Student: The target is a thioredoxin family protein from the TACK group: MRGALEVVLFSKRGCHLCEPVEAEIRSTAIIGTGLTVVDIDEDSVLHDKYWLRIPVVRVEGEDVFEAKMMDQEGEWKNRLAHILGW

The starting antibody Fv, numbered sequentially along its heavy (HC) and light (LC) chains, is: VH: QVQLVESGGGVVQPGRSLRLSCAASGFTSRNYVDHWVRQAPGKGLEWVALIESVNDLKYYADSVKGRFTISRDNSKNTVYLQVNTLRAEDTALYYCARHEVRRGESSSIRLDYWGQGTLVTVSS VL: QSVLTQPPSVSAAPGQMVTISCSGSSSIMRYNYVSWYQHLPGTAPKLLIYDDNKRPSGIPDRFSGSKSGTSVTLGITGLQTGDEADYYCGTYDRIIARFVFGGGTKLTVL

This is the structural model for those sequences.
């Protein structure tokens, strides 16, 4: 039985590629997932780190998925579901 | 007043190397991307490479990957393009360009400011 | 074959209006912003439009951009002989971590 999973999505306003990633996390995150969407424009340290790399997904404190791991055919959805423990 | 100035172009034989430089002045943002873009005679613009200012992330066009290396020397405010194993098709005018990134802007990447270019001719 | 497709040339008389199209795959155009560049003979390229439809400071409002479906369009009204140039669309694709230009459009002002 899995405990609560802490998921963070690093995003910003106007990041269109971040939208489908958020939607996929929300549609996959059934029981016990805590999703926080962080706007990197609110923190200069986060902006410095992530602005070229977003969307970035952190699970349990580790960055495990980012934009360049996506593909245009949509296989990234299966990879993300696996990362989230499904 | 911002400025980008390229240098280091010249005439070289195939298989040789050059180092192109792009000196930047007047810019204030700590987040930026520097690009190299080239234009071969009679052709359109071709993006070559980029380097990101804080994390030193580097990406290359497939046509140059493995042969070209982008780098930066912050003490000189200068970006370099090491162009190795030159081929005739690398003959082009090489521009550098910069996108200054500010918080609150969109996530787009673009080329806001451009230098005047430095010519590389690969000739046997 | 360019990932972004532009007509190779367009022409019109001074005072007229032209449009220049730039089209790409659905995924590139849906997830990424397009910028437009003017390349006048003998000069460096210049940013003309960014984020599909925004003008940087100093670009006159007779230059405009729009996006519909898989295509973006550069509009130029009140054509002047000084507008004769090559025009490129471009986009950064975060998935492949590459910037790409369209093939360019030569505008001739007759």
């Amino acid at each position: 039985m899995r405990g609560a999973l802490e998921v963070v999505l690093f995003s910003k306003r106007g990041c269109h590629l971040c939208e489908p990633v958020e939607a996929e996390i929300r549609s996959t995150a059934i029981i016990g997932t805590g999703l926080t969407v962080v706007d990197i424009d609110e923190d200069s340290v986060l902006h410095d780190k992530y602005w070229l790399r977003i969307p970035v997904v952190r699970v349990e404190g580790e960055d495990v998925f980012e934009a360049k791991m996506m593909d245009q055919e949509g296989e990234w959805k299966n990879r993300l579901a696996h990362i989230l423990g499904w | 007043q911002v400025q980008l100035v390229e240098s280091g172009g010249g005439v070289v034989q195939p298989g040789r190397s050059l180092r192109l430089s792009c000196a930047a002045s007047g810019f204030t943002s700590r987040n930026y991307v520097d690009h190299w873009v080239r234009q071969a005679p009679g052709k359109g613009l071709e993006w070559v490479a980029l380097i990101e200012s804080v994390n030193d992330l580097k990406y290359y066009a497939d046509s140059v990957k493995g042969r070209f290396t982008i780098s930066r020397d912050n003490s000189k405010n200068t970006v370099y393009l090491q162009v190795n194993t030159l081929r005739a098709e690398d003959t082009a005018l090489y521009y550098c360009a910069r996108h200054e990134v500010r918080r609150g802007e969109s996530s787009s990447i673009r080329l806001d400011y451009w230098g005047q270019g430095t010519l590389v001719t690969v000739s046997s | 074959q360019s990932v972004l497709t532009q007509p190779p040339s367009v022409s019109a008389a001074p005072g007229q209006m032209v449009t220049i199209s730039c089209s790409g795959s659905s995924s590139i155009m849906r997830y990424n912003y397009v910028s437009w560049y003017q390349h006048l003979p003998g000069t460096a390229p210049k940013l003309l439009i960014y984020d599909d439809n925004k003008r940087p400071s100093g670009i006159p409002d007779r230059f405009s951009g729009s996006k519909s479906g898989t295509s973006v369009t550069l509009g130029i009204t009140g054509l002047q002989t000084g507008d004769e140039a090559d025009y490129y669309c471009g986009t950064y694709d975060r998935i492949i971590a590459r910037f790409v230009f369209g093939g360019g459009t030569k505008l001739t002002v007759l």

Tutor: All structures and binding outcomes here are computed predictions, not measurements.

Student: What does HC E52M/S108D do to the strength of the complex?

Tutor: It is predicted to strengthen it, so this becomes the parent sequence. HC E52 lies against target W51 and L52; methionine keeps the L52 contact, while HC D108 newly grazes W51. Removing a charge beside these hydrophobic residues may help, but neither edit is tested alone.

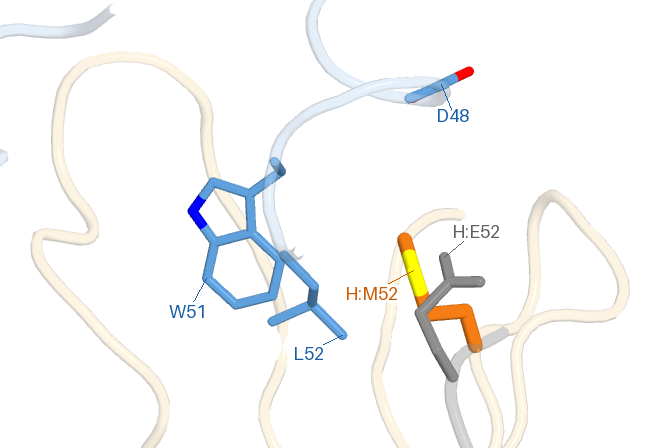
HC E52M, with the old side chain gray, the new one orange, and target D48, W51 and L52 blue. Each close-up shows one of several predicted models, with close polar atoms joined by dashes; the text follows the consensus of the predictions, so the two can differ.

Student: True or false: LC I28V/R94Q and the parent sequence bind about equally.

Tutor: False; predicted binding is far worse. LC R94 touches target L17 and L52 and hydrogen-bonds to the W51 and L52 backbone. The shorter, neutral glutamine bonds only to the target I54 backbone. LC position 28 makes no steady contact either way, which points to the lost arginine.

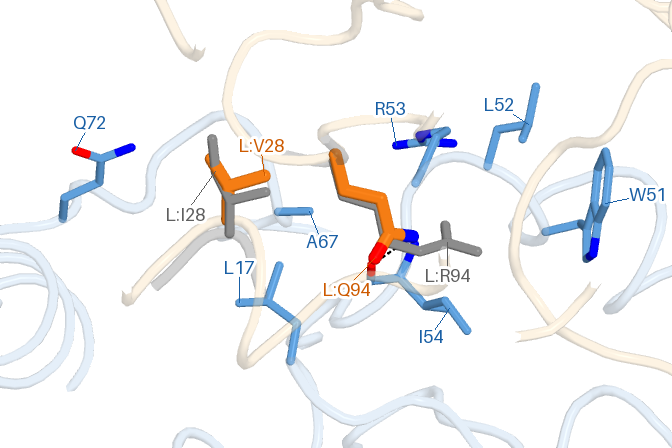
LC I28V/R94Q with target L17, W51, L52 and I54.

Student: How does HC R103N with LC R30H alter recognition?

Tutor: Modelled recognition worsens. HC R103 hydrogen-bonds to the target D41 backbone and lies along D43, S44 and H47; asparagine, probably too short, keeps none of this. LC position 30 only brushes target H16 with either residue.

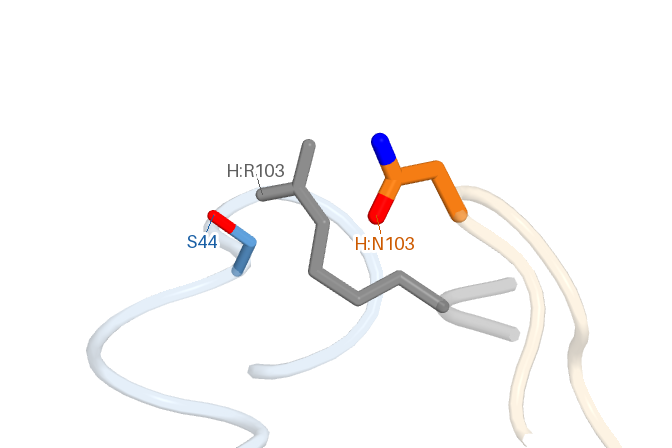
HC R103N near target S44, with the old binder laid onto the new pose.

Student: What's the verdict on HC L57N with LC Y31R?

Tutor: Unfavorable: much weaker predicted binding. The LC Y31 ring rests against target H16, L17 and P20, whereas arginine keeps only L17. HC N57 loses leucine's contact with target L52. Both edits give up nonpolar contact, so either could be responsible.

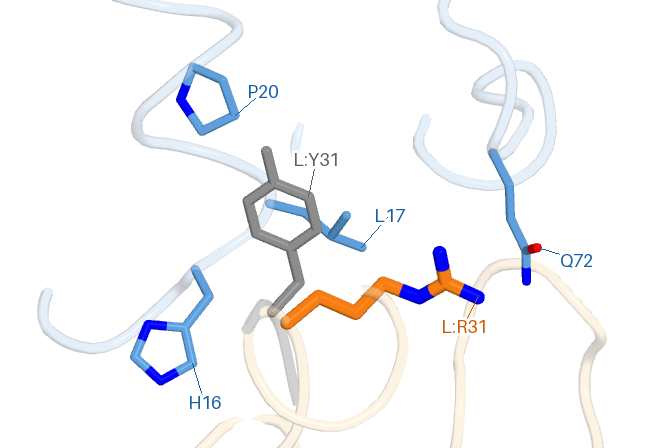
LC Y31R with target H16, L17 and P20.

Student: In which direction does LC R94S/I95G push binding?

Tutor: Sharply downward, in the prediction. The edits remove the arginine that bonds to the target backbone and the isoleucine touching target L17 and M70. The variant cannot be placed reliably, so its contacts are unknown.

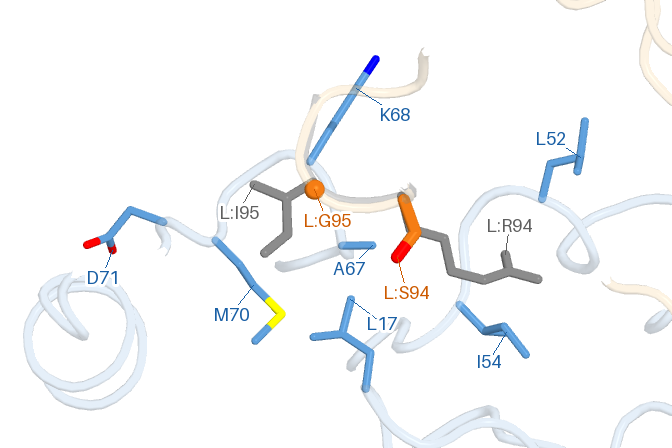
LC R94S/I95G laid onto the earlier pose, with target L17, L52 and M70.

Student: Does HC L57I with LC Y31N improve binding?

Tutor: No, predicted binding is worse. The contact at HC position 57 moves from target L52 to R53. LC N31 keeps target L17 but loses H16 and P20, suggesting that a small amide cannot cover the ring's patch.

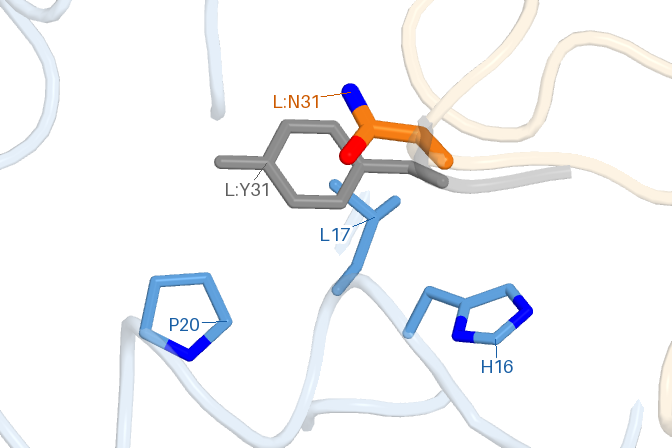
LC Y31N with target H16, L17 and P20.

Student: What does HC V101L with LC Y31N do to the complex?

Tutor: It is predicted to weaken it greatly. LC N31 again touches only target L17. HC L101 still meets target W51, but HC R103 loses its hold on target D41, D43 and S44, perhaps because the larger leucine displaces their shared loop.

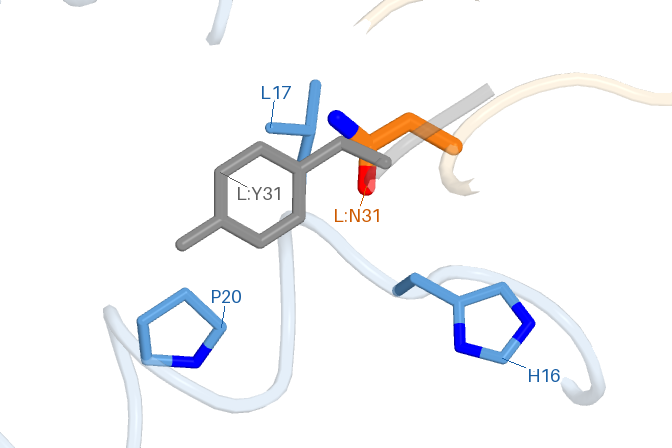
LC Y31N beside target H16, L17 and P20.

Student: True or false: HC N31H with LC I95G leaves binding about equal.

Tutor: False; predicted binding is better, and this becomes the parent sequence. HC H31 trades a hydrogen bond to target D48 for contact with W51. LC G95 replaces isoleucine's packing with light touches on target L17 and A67 through M70. Since glycine is tolerated here, LC R94S probably explains the earlier loss with R94S/I95G.

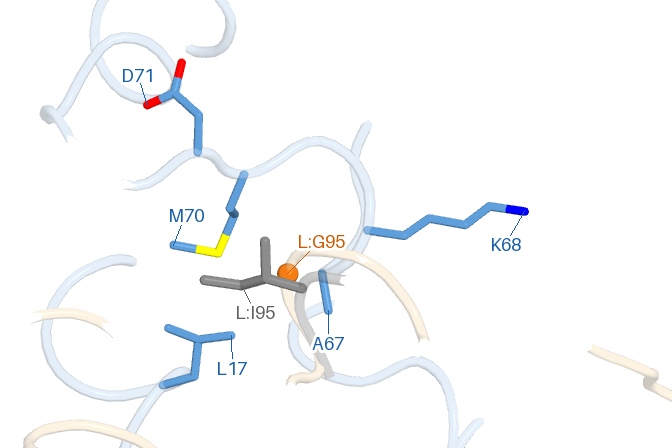
LC I95G with target L17, A67, K68 and M70.

Student: How does HC R103K with LC R94H affect recognition?

Tutor: Modelled recognition worsens greatly, and no dependable pose emerges. Both arginines hydrogen-bond to the target backbone in the parent sequence. Lysine and histidine lack the guanidinium group that likely suits those bonds.

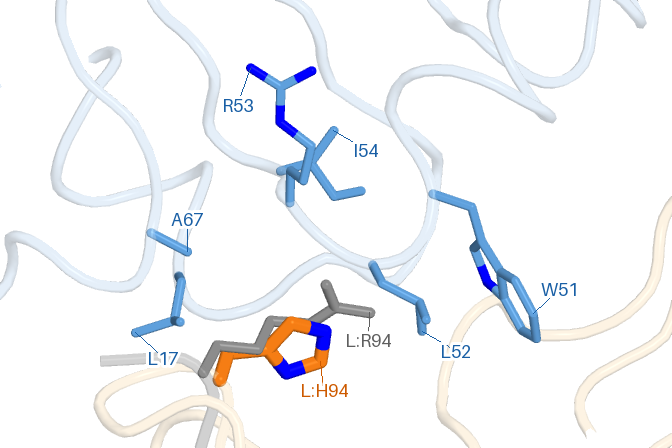
LC R94H with target W51, L52 and I54.

Student: What's the verdict on HC S107D with LC R30D?

Tutor: Indifferent: no real predicted change, so neither is kept. HC position 107 goes from grazing target W51 to resting against C15, and LC position 30 still skims target H16. Both seem peripheral enough to accept a negative charge.

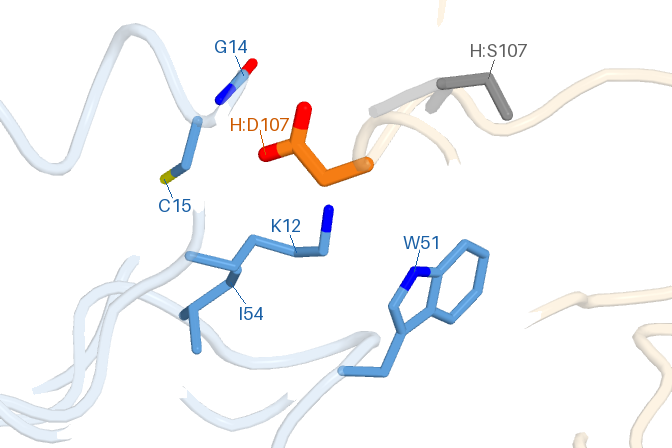
HC S107D near target C15 and W51, with the old binder laid onto the new pose.

Student: Which way does HC S106Y with LC Y92M push binding?

Tutor: Steeply downward, as modelled. HC S106 only brushes target K12, while LC Y92 sits against target L52. Added bulk at the former or a lost ring at the latter could hurt, but without a trustworthy pose, contacts cannot settle it.

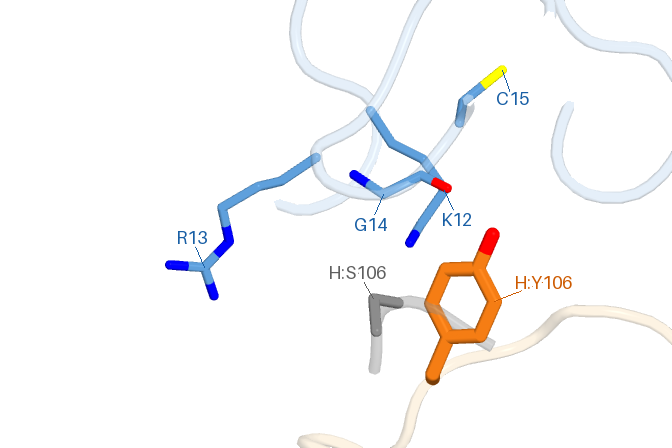
HC S106Y laid onto the earlier pose, with target K12 through C15.

Student: Does LC S27L/G95W improve binding?

Tutor: No, predicted binding is far worse. LC L27 grazes target D71, and LC W95 presses against target L17, M70 and D71. However, LC R94 loses its bonds to the target W51 and L52 backbone, so the bulky indole may dislodge its neighbor.

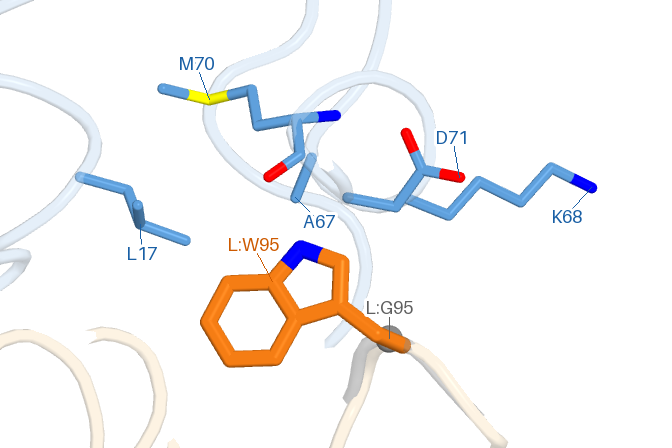
LC G95W near target L17, M70 and D71, with the old binder laid onto the new pose.

Student: What does HC L50Y with LC Y31I do to the complex?

Tutor: It is predicted to weaken it severely. LC I31 loses target H16, L17 and P20, and HC Y50 loses a faint touch on target L52. The pose shifts, and HC M52 and L57 also leave target L52. Either edit could drive that movement.

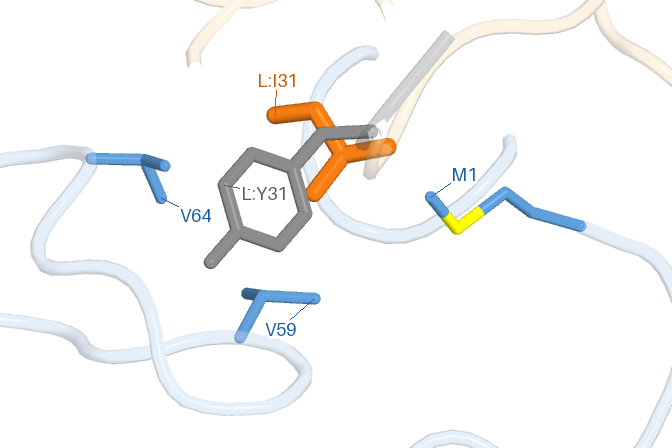
LC Y31I with target M1, V59 and V64, the old binder laid onto the new pose.

Student: True or false: HC V33I/M52D/I109L with LC M29I binds about as well as the parent sequence.

Tutor: False; it is predicted to bind better and becomes the parent sequence. HC I33 and L109 keep hydrophobic contact with target W51, though the latter lets go of target L52. HC D52 leaves target W51 and only skims L52, while LC position 29 still makes no steady contact. A better fit around the tryptophan is possible, but the contacts don't explain the gain.

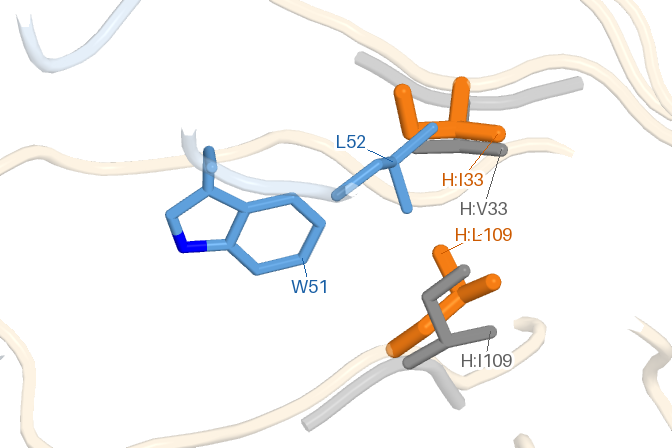
HC V33I/I109L with target W51 and L52.

Student: How does HC Y59T/R103Q alter recognition?

Tutor: Modelled recognition is far worse. HC Q103 keeps target S44 but loses H47 and the D41 backbone bond, again suggesting that arginine's reach matters. HC T59 gives up light contacts with target L52, R53 and K68.

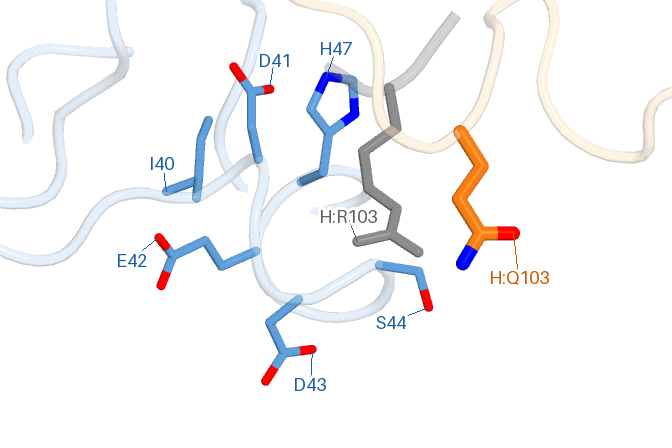
HC R103Q with target D41, S44 and H47.

Student: What's the verdict on LC Y31I/Y92I?

Tutor: Unfavorable: much weaker predicted binding, with no reliable placement. LC Y31 covers target H16, L17 and P20, and LC Y92 meets target L52. Hydrophobicity alone apparently cannot replace both rings.

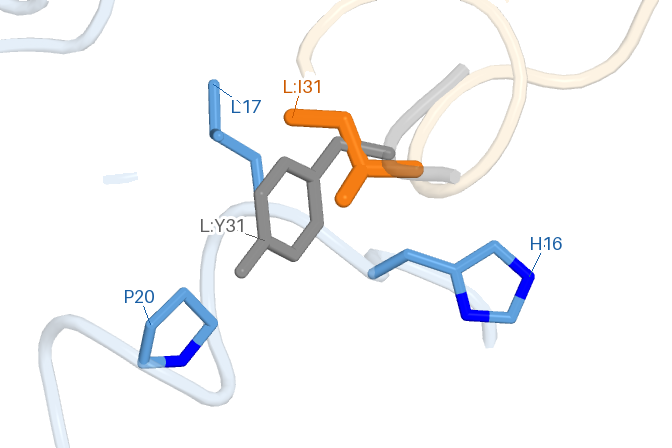
LC Y31I laid onto the earlier pose, with target H16, L17 and P20.

Student: Where does HC R30K/G104W/S106G with LC Y92D push binding?

Tutor: Far downward, in the prediction. HC K30 loses the salt bridge to target D48, LC D92 loses target L52, and LC R94 loses its bonds to the target W51 and L52 backbone. HC W104 adds packing against target D41 and E42, and HC G106 grazes target K12 and W51, evidently without compensating.

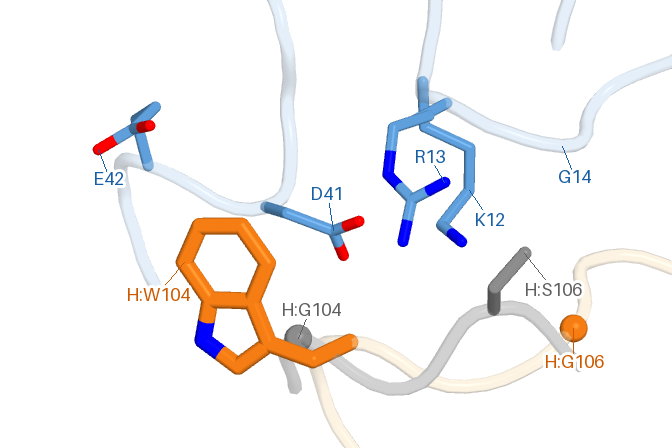
HC G104W/S106G with target K12, D41 and E42.

Student: Does HC V54I/V101P improve binding?

Tutor: No, this round is predicted to be roughly neutral, and the parent sequence stays. HC position 54 still touches target D48, and HC position 101 still touches target W51. These nonpolar replacements seem to do the valines' jobs.

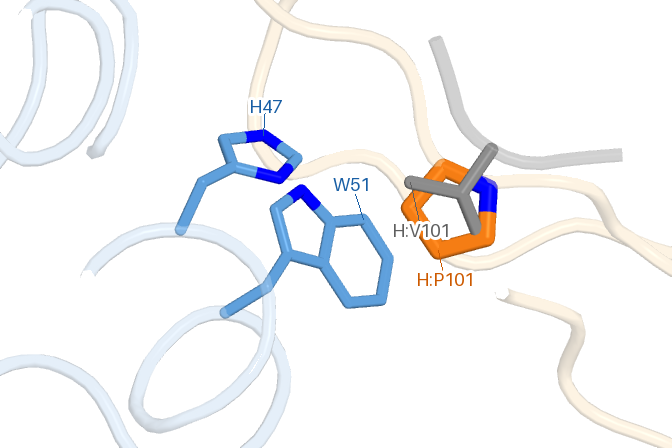
HC V101P with target H47 and W51.

Student: Which design is best overall?

Tutor: The one carrying HC N31H/V33I/E52D/S108D/I109L and LC M29I/I95G. It has a confidently modelled interface and is predicted to bind far better than the start: VH: QVQLVESGGGVVQPGRSLRLSCAASGFTSRHYIDHWVRQAPGKGLEWVALIDSVNDLKYYADSVKGRFTISRDNSKNTVYLQVNTLRAEDTALYYCARHEVRRGESSDLRLDYWGQGTLVTVSS VL: QSVLTQPPSVSAAPGQMVTISCSGSSSIIRYNYVSWYQHLPGTAPKLLIYDDNKRPSGIPDRFSGSKSGTSVTLGITGLQTGDEADYYCGTYDRGIARFVFGGGTKLTVL

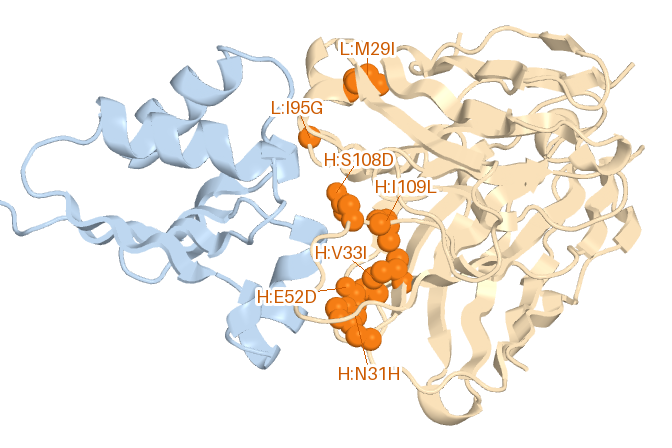
The final complex, with the target pale blue, the binder pale orange and side chains that differ from the start as orange spheres.

Student: What does this target want from a binder?

Tutor: The predictions favor nonpolar cover for target W51 and L52: HC I33, V101 and L109 on the tryptophan, and HC L57 and LC Y92 on the leucine. They also favor the ring of LC Y31 across target H16, L17 and P20, with LC Y33 hydrogen-bonding to target G14 and H16.

Arginines supply the main polar anchors. LC R94 bonds to the target W51, L52 and I54 backbone, HC R103 reaches the target D41 backbone, and HC R30 pairs with target D48.

The predictions disfavor replacing those arginines, removing the ring of LC Y31 or Y92, or putting tryptophan at LC position 95, where glycine fits. Because the edits come in combinations, each single-position preference remains an inference.